User: The target is the SUF system FeS assembly protein, NifU family, from Lactobacillaceae.

Target sequence: MGLAKLNELYKTVIIDHAQFPRHKGELADPTGEKRLKNPTCGDVIKVSVVVKDGQINDVAFDGSGCTISQASASLMTTVLIGKDVKTARKLILAFSKLISGDEIDDEDEELLGDAAIVGTVAEFPTRIKCAALAWHAMDEVLNEEGSGASD

Starting minibinder: GEEERRALQQAEEMSDVITFYAPRNPEGFLEIEDELLAAVPHMPPELREELLRRLERDYREYVEHRGSDSEFARVMRRFIERFRRQ

Folding the sequences together gives this model.
């Protein structure tokens, strides 16, 4: 085992999602968008969604930042597309607990799938904000959808 | 230029791999430590410097948060000290 072996173990999740992001770009007709910036390191993430009949039909993200923020955003799209909004909000909360070092239900961890590996960031508090950025933007977008206000 | 940008990205990727692997498996990290250190003298200077900086930053943050008594902290301190001597 060496550097190549270590890279192979890691490359299946974090590096893969950073280098080959899922759903990075823009949506043609989003029902909501939110852009957040991490003031500490300057990471910027924009999340766009299509929510219809309480279901998340599509999610895209764009922006720039560190490997962790980009991989986390990419993983988020794979977790949340196809979920109803209530389930998505539960998973956003579960992710937030996970990266803060709290335990989460086995069901939620299973639904988070590969995104659960980001939980290691709990050991590195300044990286928690990088990992959380896309998920916070999604939480805000979904709150705006639920409030009926679009501003 | 382009070579510097590639080195900085590689340093980020390598440090993130170590940071996400070693706390979960410090014994496994010990198994590959010598191979990692053997590569250090052959790294471009920009990669070597940036990788060390990132490892030191992550180590300090871990110790501030969790203290220096864990197996991970001891393993990483030793690795960083050996890295510097390359």
């Amino acid at each position: 085992m060496g550097l190549a072996k270590l890279n192979e173990l890691y490359k299946t999740v974090i590096i893969d999602h950073a280098q080959f992001p899922r759903h990075k770009g823009e949506l043609a007709d989003p029902t909501g968008e939110k852009r957040l910036k991490n003031p500490t390191c300057g990471d910027v993430i924009k999340v766009s969604v299509v929510v219809k009949d309480g279901q998340i039909n599509d999610v895209a993200f764009d922006g720039s930042g560190c490997t962790i923020s980009q991989a986390s955003a990419s993983l988020m799209t794979t977790v949340l597309i196809g979920k109803d909004v209530k389930t998505a909000r539960k998973l956003i909360l579960a992710f937030s607990k996970l990266i803060s070092g709290d335990e989460i239900d086995d069901e939620d961890e299973e639904l988070l799938g590969d995104a659960a590996i980001v939980g290691t960031v709990a050991e590195f508090p300044t990286r928690i904000k990088c990992a959380a950025l896309a998920w916070h933007a999604m939480d805000e977008v979904l709150n705006e959808e639920g409030s009926g206000a679009s501003d | 230029g382009e070579e510097e940008r590639r080195a900085l990205q590689q340093a980020e990727e390598m440090s993130d791999v170590i940071t996400f692997y070693a706390p979960r498996n410090p014994e496994g990290f010990l198994e590959i430590e010598d191979e990692l250190l053997a590569a250090v003298p052959h790294m471009p200077p920009e990669l070597r410097e940036e990788l060390l900086r990132r490892l030191e930053r992550d180590y300090r943050e871990y110790v501030e948060h969790r203290g220096s008594d864990s197996e991970f902290a001891r393993v990483m301190r030793r690795f960083i000290e050996r890295f510097r001597r390359q």

Model: All structures and effects described here come from computational predictions assessed at the binding interface, not from measurements.

User: What does E31R/E61R do?

Model: These glutamates, in binder helices 2 and 3, have no assignable contacts, because the starting design cannot be reliably placed on the target. Predicted binding is reduced. The mutant's placement is also uncertain, so contacts offer no explanation.

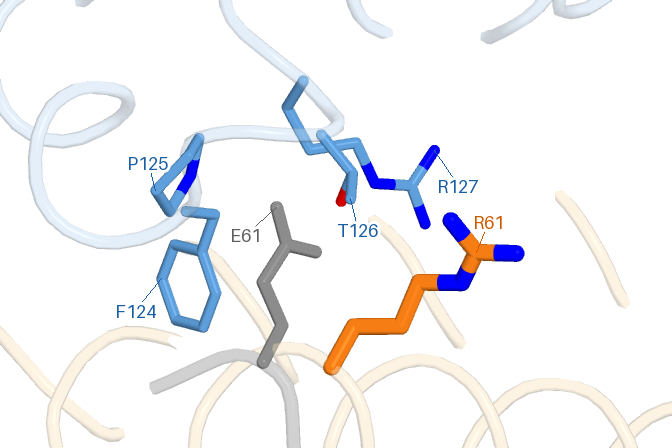
E61R with target Phe124, Pro125, Thr126 and Arg127; close-ups show the old side chain in gray, the new in orange and target residues in blue. Each close-up shows one of several predicted models, with close polar atoms joined by dashes; the text goes by what most predictions agree on, which may be fewer bonds.

User: And R66E/F72M?

Model: Binder Arg66 in helix 3 and Phe72 in helix 4 likewise lack known partners. This mutant is predicted to bind worse. It reverses a charge and removes an aromatic ring, but without a dependable pose neither can be blamed.

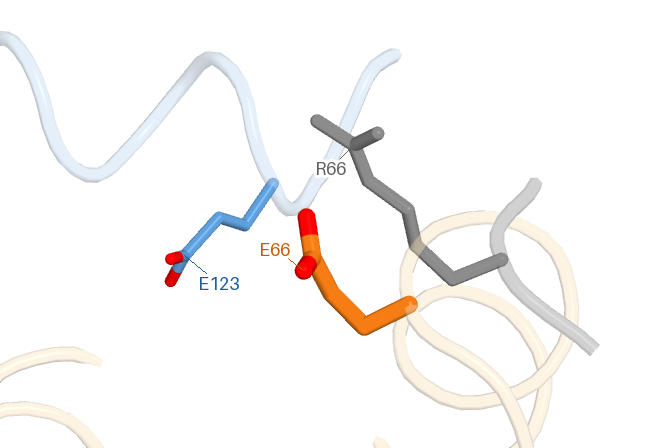
R66E with target Glu123.

User: What about Y21R/R66E?

Model: The same charge reversal accompanies replacement of binder Tyr21 in helix 1, whose contacts are also undefined. The result is a poorer predicted binder, again with no reliable placement.

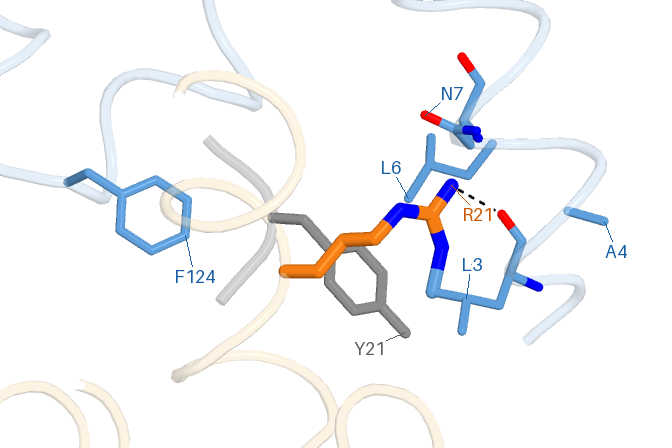
Y21R with target Leu3, Leu6, Asn7 and Phe124, the old binder overlaid on the new pose.

User: How does V17L fare?

Model: Binder Val17 lies in helix 1, with no established partner. Predicted binding is essentially unchanged. The larger leucine leaves the pose unresolved, and the starting sequence remains the best design so far.

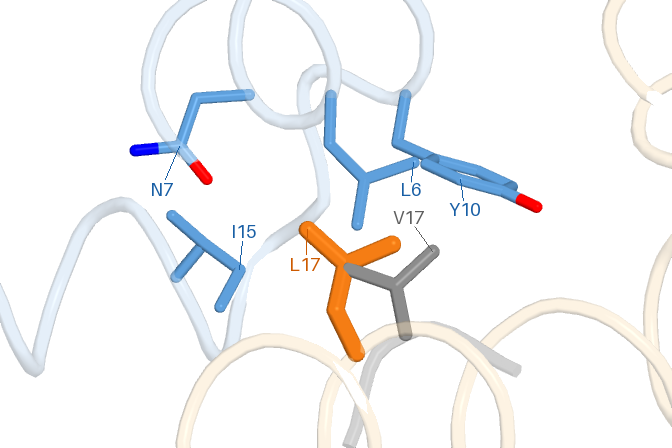
V17L with target Leu6, Asn7, Tyr10 and Ile15.

User: What happens with Q10E/T19P?

Model: Binder Gln10 and Thr19 are both in helix 1, without defined contacts. Predicted binding is improved, and both mutations carry forward. A credible pose emerges, with binder Pro19 against target Phe124 and Arg127, and binder Glu10 grazing target Leu3. Proline's nonpolar ring may suit the aromatic Phe124, though the mutations' contributions cannot be separated here.

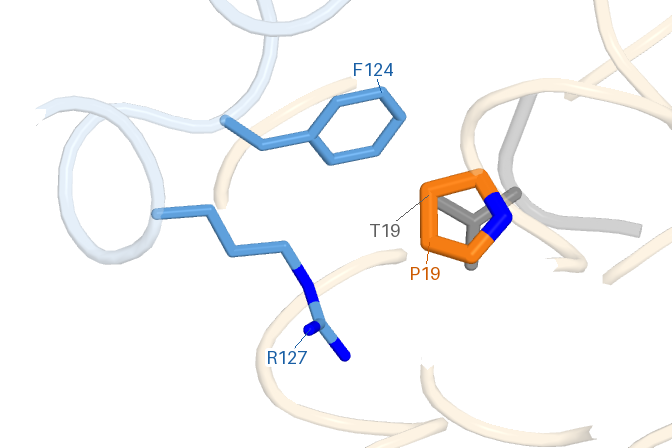
T19P with target Phe124 and Arg127.

User: And E13I/H65R on top of those?

Model: Binder Glu13 in helix 1 only brushes target Thr67, while binder His65 in helix 3 rests on target Pro125. This mutant is predicted to bind much better and becomes the best design so far.

The pose shifts. Binder Ile13 lies against target Ile15, Ala18 and Gln19, and binder Arg65 reaches target Glu123 as well as Pro125. Binder Met14 meets target Ile15, binder Val17 moves from Ile15 to target Ile68, and binder Asp16 gains a backbone hydrogen bond to target Arg127. Plausibly isoleucine suits a largely nonpolar patch and arginine an acidic neighbor, but the credit belongs to the pair.

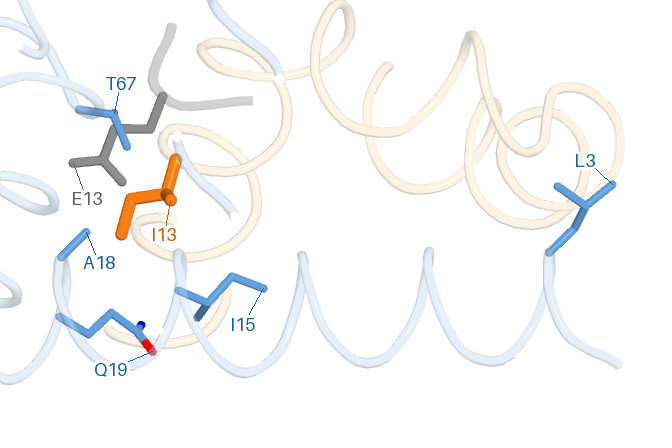
E13I with target Ile15, Ala18, Gln19 and Thr67.

User: What does F20M do?

Model: Binder Phe20 in helix 1 sits among target Ile68, Thr120, Val121 and Phe124. Predicted binding is reduced, so phenylalanine stays. Methionine touches target Ile14, Ile68, Val118 and Val121, but binder Ile13, Asp16 and Val17 lose contacts with target Gln19, Arg127 and Thr67, respectively. The flexible side chain may seat the helix less firmly.

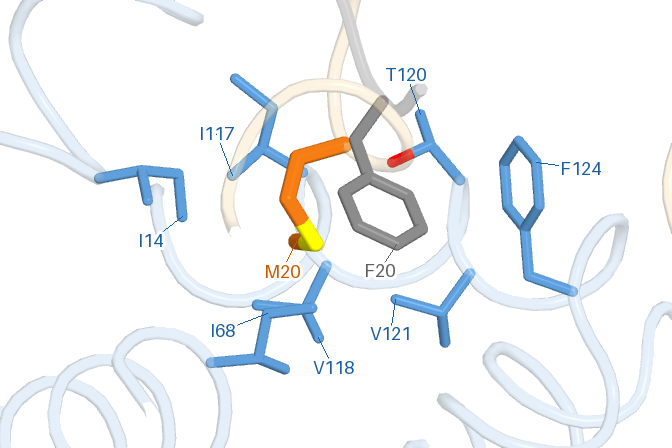
F20M with target Ile14, Ile68, Val118, Thr120, Val121 and Phe124.

User: How about Y21H/N25Q?

Model: Binder Tyr21 contacts target Tyr10, and binder Asn25, in the following loop, contacts target Asn7. The mutant is a much poorer predicted binder and can no longer be placed reliably. Losing the contact between tyrosines might matter, but so might lengthening the loop side chain.

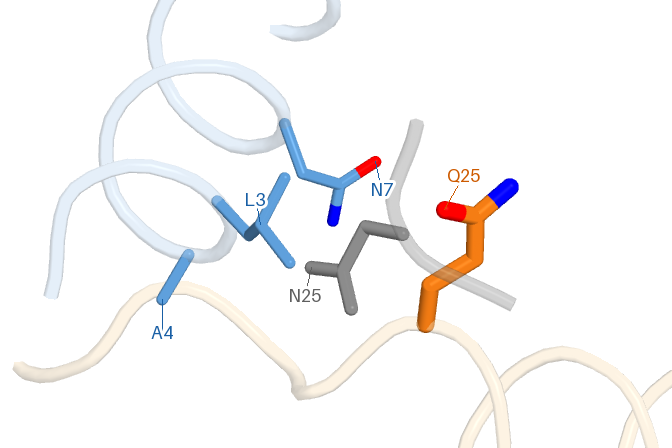
N25Q with target Leu3, Ala4 and Asn7, the mutant overlaid on the earlier design's pose.

User: What is the effect of P19D?

Model: Binder Pro19 leans on target Phe124. Predicted binding is greatly reduced, and the pose becomes uncertain. A charged carboxylate is probably a poor substitute beside that aromatic ring, and proline's constraint on the backbone may also be missed.

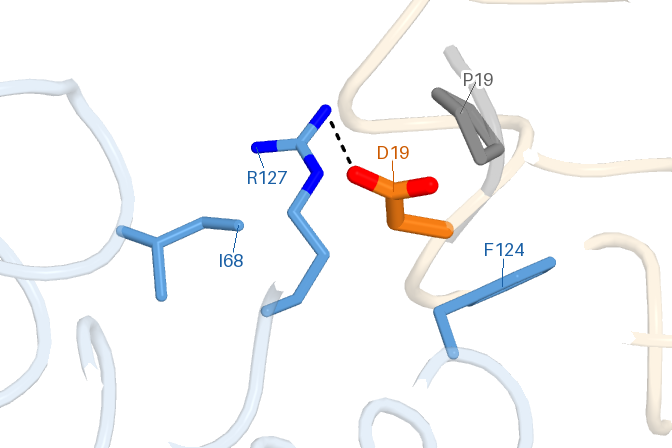
P19D with target Ile68, Phe124 and Arg127.

User: And E10Q, which restores the starting residue?

Model: Binder Glu10 makes only glancing contact with target Ile15 and Gln19. The mutant is predicted to bind far worse. The pose shifts, putting binder Gln10 against target Leu6, while binder Ile13 leaves target Ile15, Ala18 and Gln19 for Tyr10. New hydrogen bonds, from binder Glu12 to target Thr67 and binder Ser15 to target Arg127, do not compensate. Glutamate's charge may favor the earlier alignment, though its light contacts do not explain how.

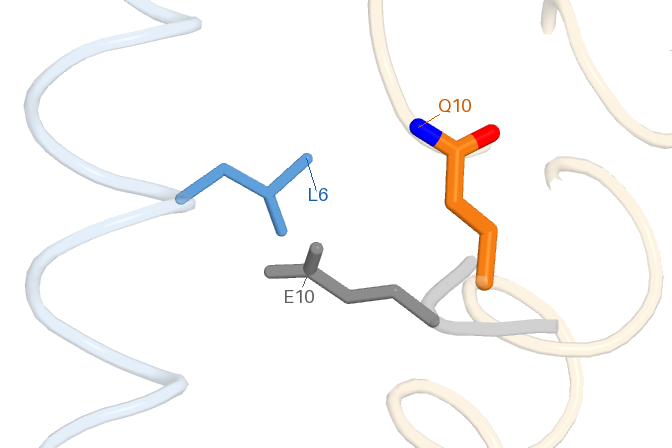
E10Q with target Leu6, the old binder overlaid on the new pose.

User: What about Y21I/D58E?

Model: Binder Tyr21 touches target Tyr10. Binder Asp58, in helix 3, lies against target Phe124 and forms a salt bridge with Arg127. Predicted binding is sharply reduced, with no dependable pose left. Isoleucine lacks the aromatic ring, and glutamate holds the same charge farther out; either could disturb the fit.

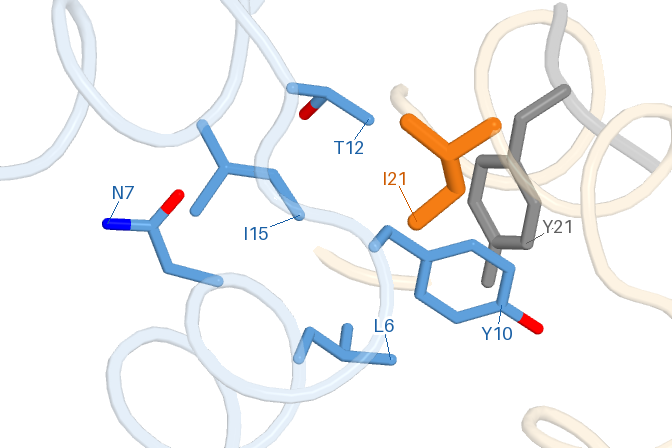
Y21I with target Leu6, Asn7, Tyr10 and Ile15.

User: How does F20L fare?

Model: The binder's Phe20 ring contacts target Ile68, Thr120, Val121 and Phe124. This mutant is a better predicted binder, making it the best design so far. Leucine nestles among target Ile14, Ile68, Val118 and Val121 and adds a backbone hydrogen bond to Thr120. Methionine reaches the same nonpolar residues without that bond, so hydrophobicity alone seems insufficient. Leucine's compact, branched shape may let the helix sit more snugly.

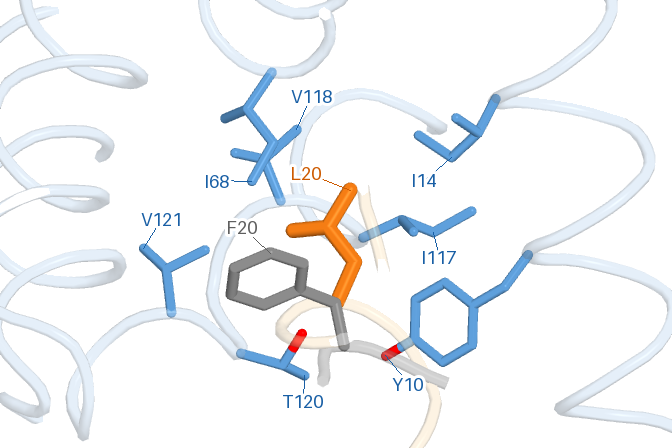
F20L with target Ile14, Ile68, Val118, Thr120 and Val121.

User: And D58A/F72Q?

Model: Binder Asp58 pairs with target Arg127, and both it and binder Phe72 touch target Phe124. The mutant is predicted to bind much worse, and its placement is unreliable. Alanine cannot form the salt bridge, and glutamine replaces a nonpolar ring with a polar group. Either loss could be responsible.

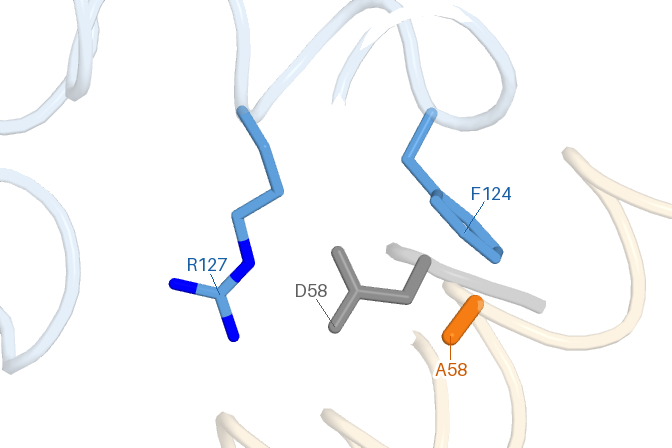
D58A with target Phe124 and Arg127.

User: What happens with V17L/P19A?

Model: Binder Val17 contacts target Ile14, Thr67 and Ile68, and binder Pro19 contacts target Phe124. Predicted binding is strongly reduced. Alanine still touches Phe124, but the pose shifts: binder Leu17 lies on target Tyr10 and Ile15, and binder Ile13 loses target Ala18 and Gln19. Extra bulk or the missing proline could displace the helix. V17L's earlier neutral result, in a design with no settled pose, cannot decide between them.

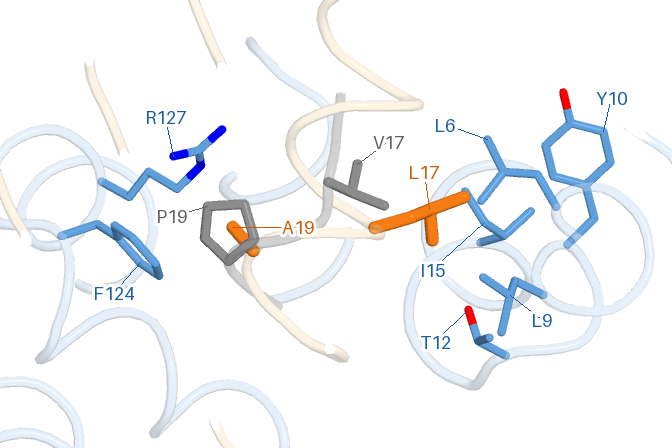
V17L/P19A with target Tyr10, Ile15, Phe124 and Arg127, the old binder overlaid on the new pose.

User: What does L20F/Y62F do?

Model: Binder Leu20 occupies the target's nonpolar patch and hydrogen bonds to Thr120, while binder Tyr62 in helix 3 touches target Glu123 and Phe124. This is a poorer predicted binder. Binder Phe20 picks up target Tyr10 but loses Ile14, Val118 and the hydrogen bond, and binder Phe62 keeps only target Phe124. Undoing F20L probably contributes, leaving the role of tyrosine's hydroxyl unclear.

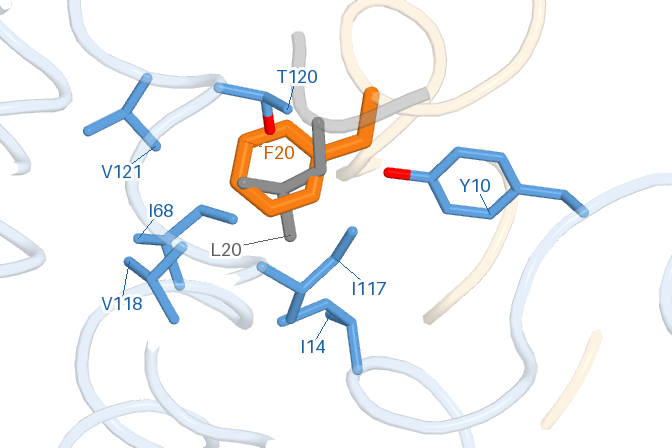
L20F with target Tyr10, Ile14, Ile68, Val118, Thr120 and Val121.

User: How about E10H/R65H?

Model: Binder Glu10 rests on target Ile15, and binder Arg65 on target Glu123 and Pro125. The mutant is predicted to bind far worse. Binder His10 contacts target Leu6 and hydrogen bonds to Tyr10, while binder His65 merely skims target Ala122 and Glu123. The pose shifts, pulling binder Ile13 off target Ala18 and Gln19. The resemblance to E10Q suggests that losing glutamate matters, though losing arginine may contribute too.

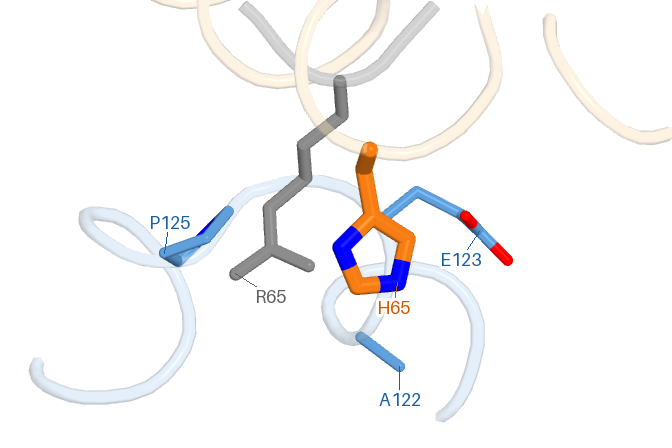
R65H with target Ala122, Glu123 and Pro125.

User: And D16W/I32L?

Model: Binder Asp16 in helix 1 hydrogen bonds to target Thr67's side chain and backbone, and engages target Arg127 through a salt bridge and a backbone hydrogen bond. Binder Ile32 in helix 2 just grazes target Lys11. Predicted binding is greatly reduced. Tryptophan lies against target Ile14, Ile15 and Thr67 without those polar bonds, binder Leu32 has no lasting contact, and the pose shifts. Losing aspartate's network is the likelier cause, although it is not tested alone.

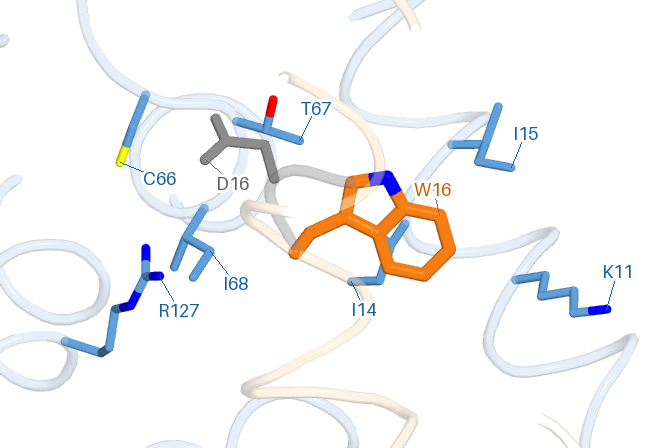
D16W with target Ile14, Ile15, Thr67 and Arg127.

User: Which design is best overall, and what does this target want?

Model: The best carries Q10E/E13I/T19P/F20L/H65R. It has a confidently modelled interface and is predicted to bind far better than the start.

Final sequence: GEEERRALQEAEIMSDVIPLYAPRNPEGFLEIEDELLAAVPHMPPELREELLRRLERDYREYVERRGSDSEFARVMRRFIERFRRQ

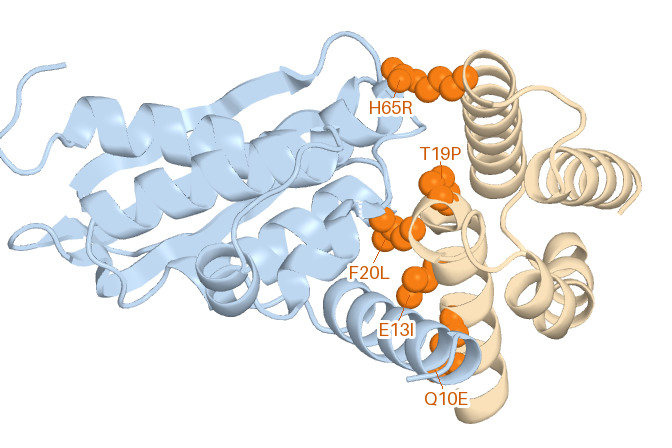
The whole final complex, with the target pale blue, the binder pale orange and side chains that differ from the start as orange spheres.

The predictions favor compact nonpolar side chains along binder helix 1: Ile13 against target Ile15 and Ala18, Val17 against Ile14 and Ile68, Pro19 against Phe124, and Leu20 among Ile14, Ile68, Val118 and Val121. Binder Tyr62 and Phe72 add aromatic contacts with target Phe124, as binder Tyr21 does with target Tyr10.

Around these, they favor complementary charges: binder Asp16 and Asp58 at target Arg127, and binder Arg65 and Arg66 beside target Glu123. Binder Glu61 hydrogen bonds to target Thr126, and binder Glu10 appears to help maintain the pose.

Single mutations give the clearest evidence, for binder Glu10, Pro19 and Leu20; the other preferences rest on paired mutations and modelled contacts. The predictions argue against glutamine at binder position 10, aspartate at 19, methionine or phenylalanine at 20 and, less certainly, replacing the aspartates that hold target Arg127.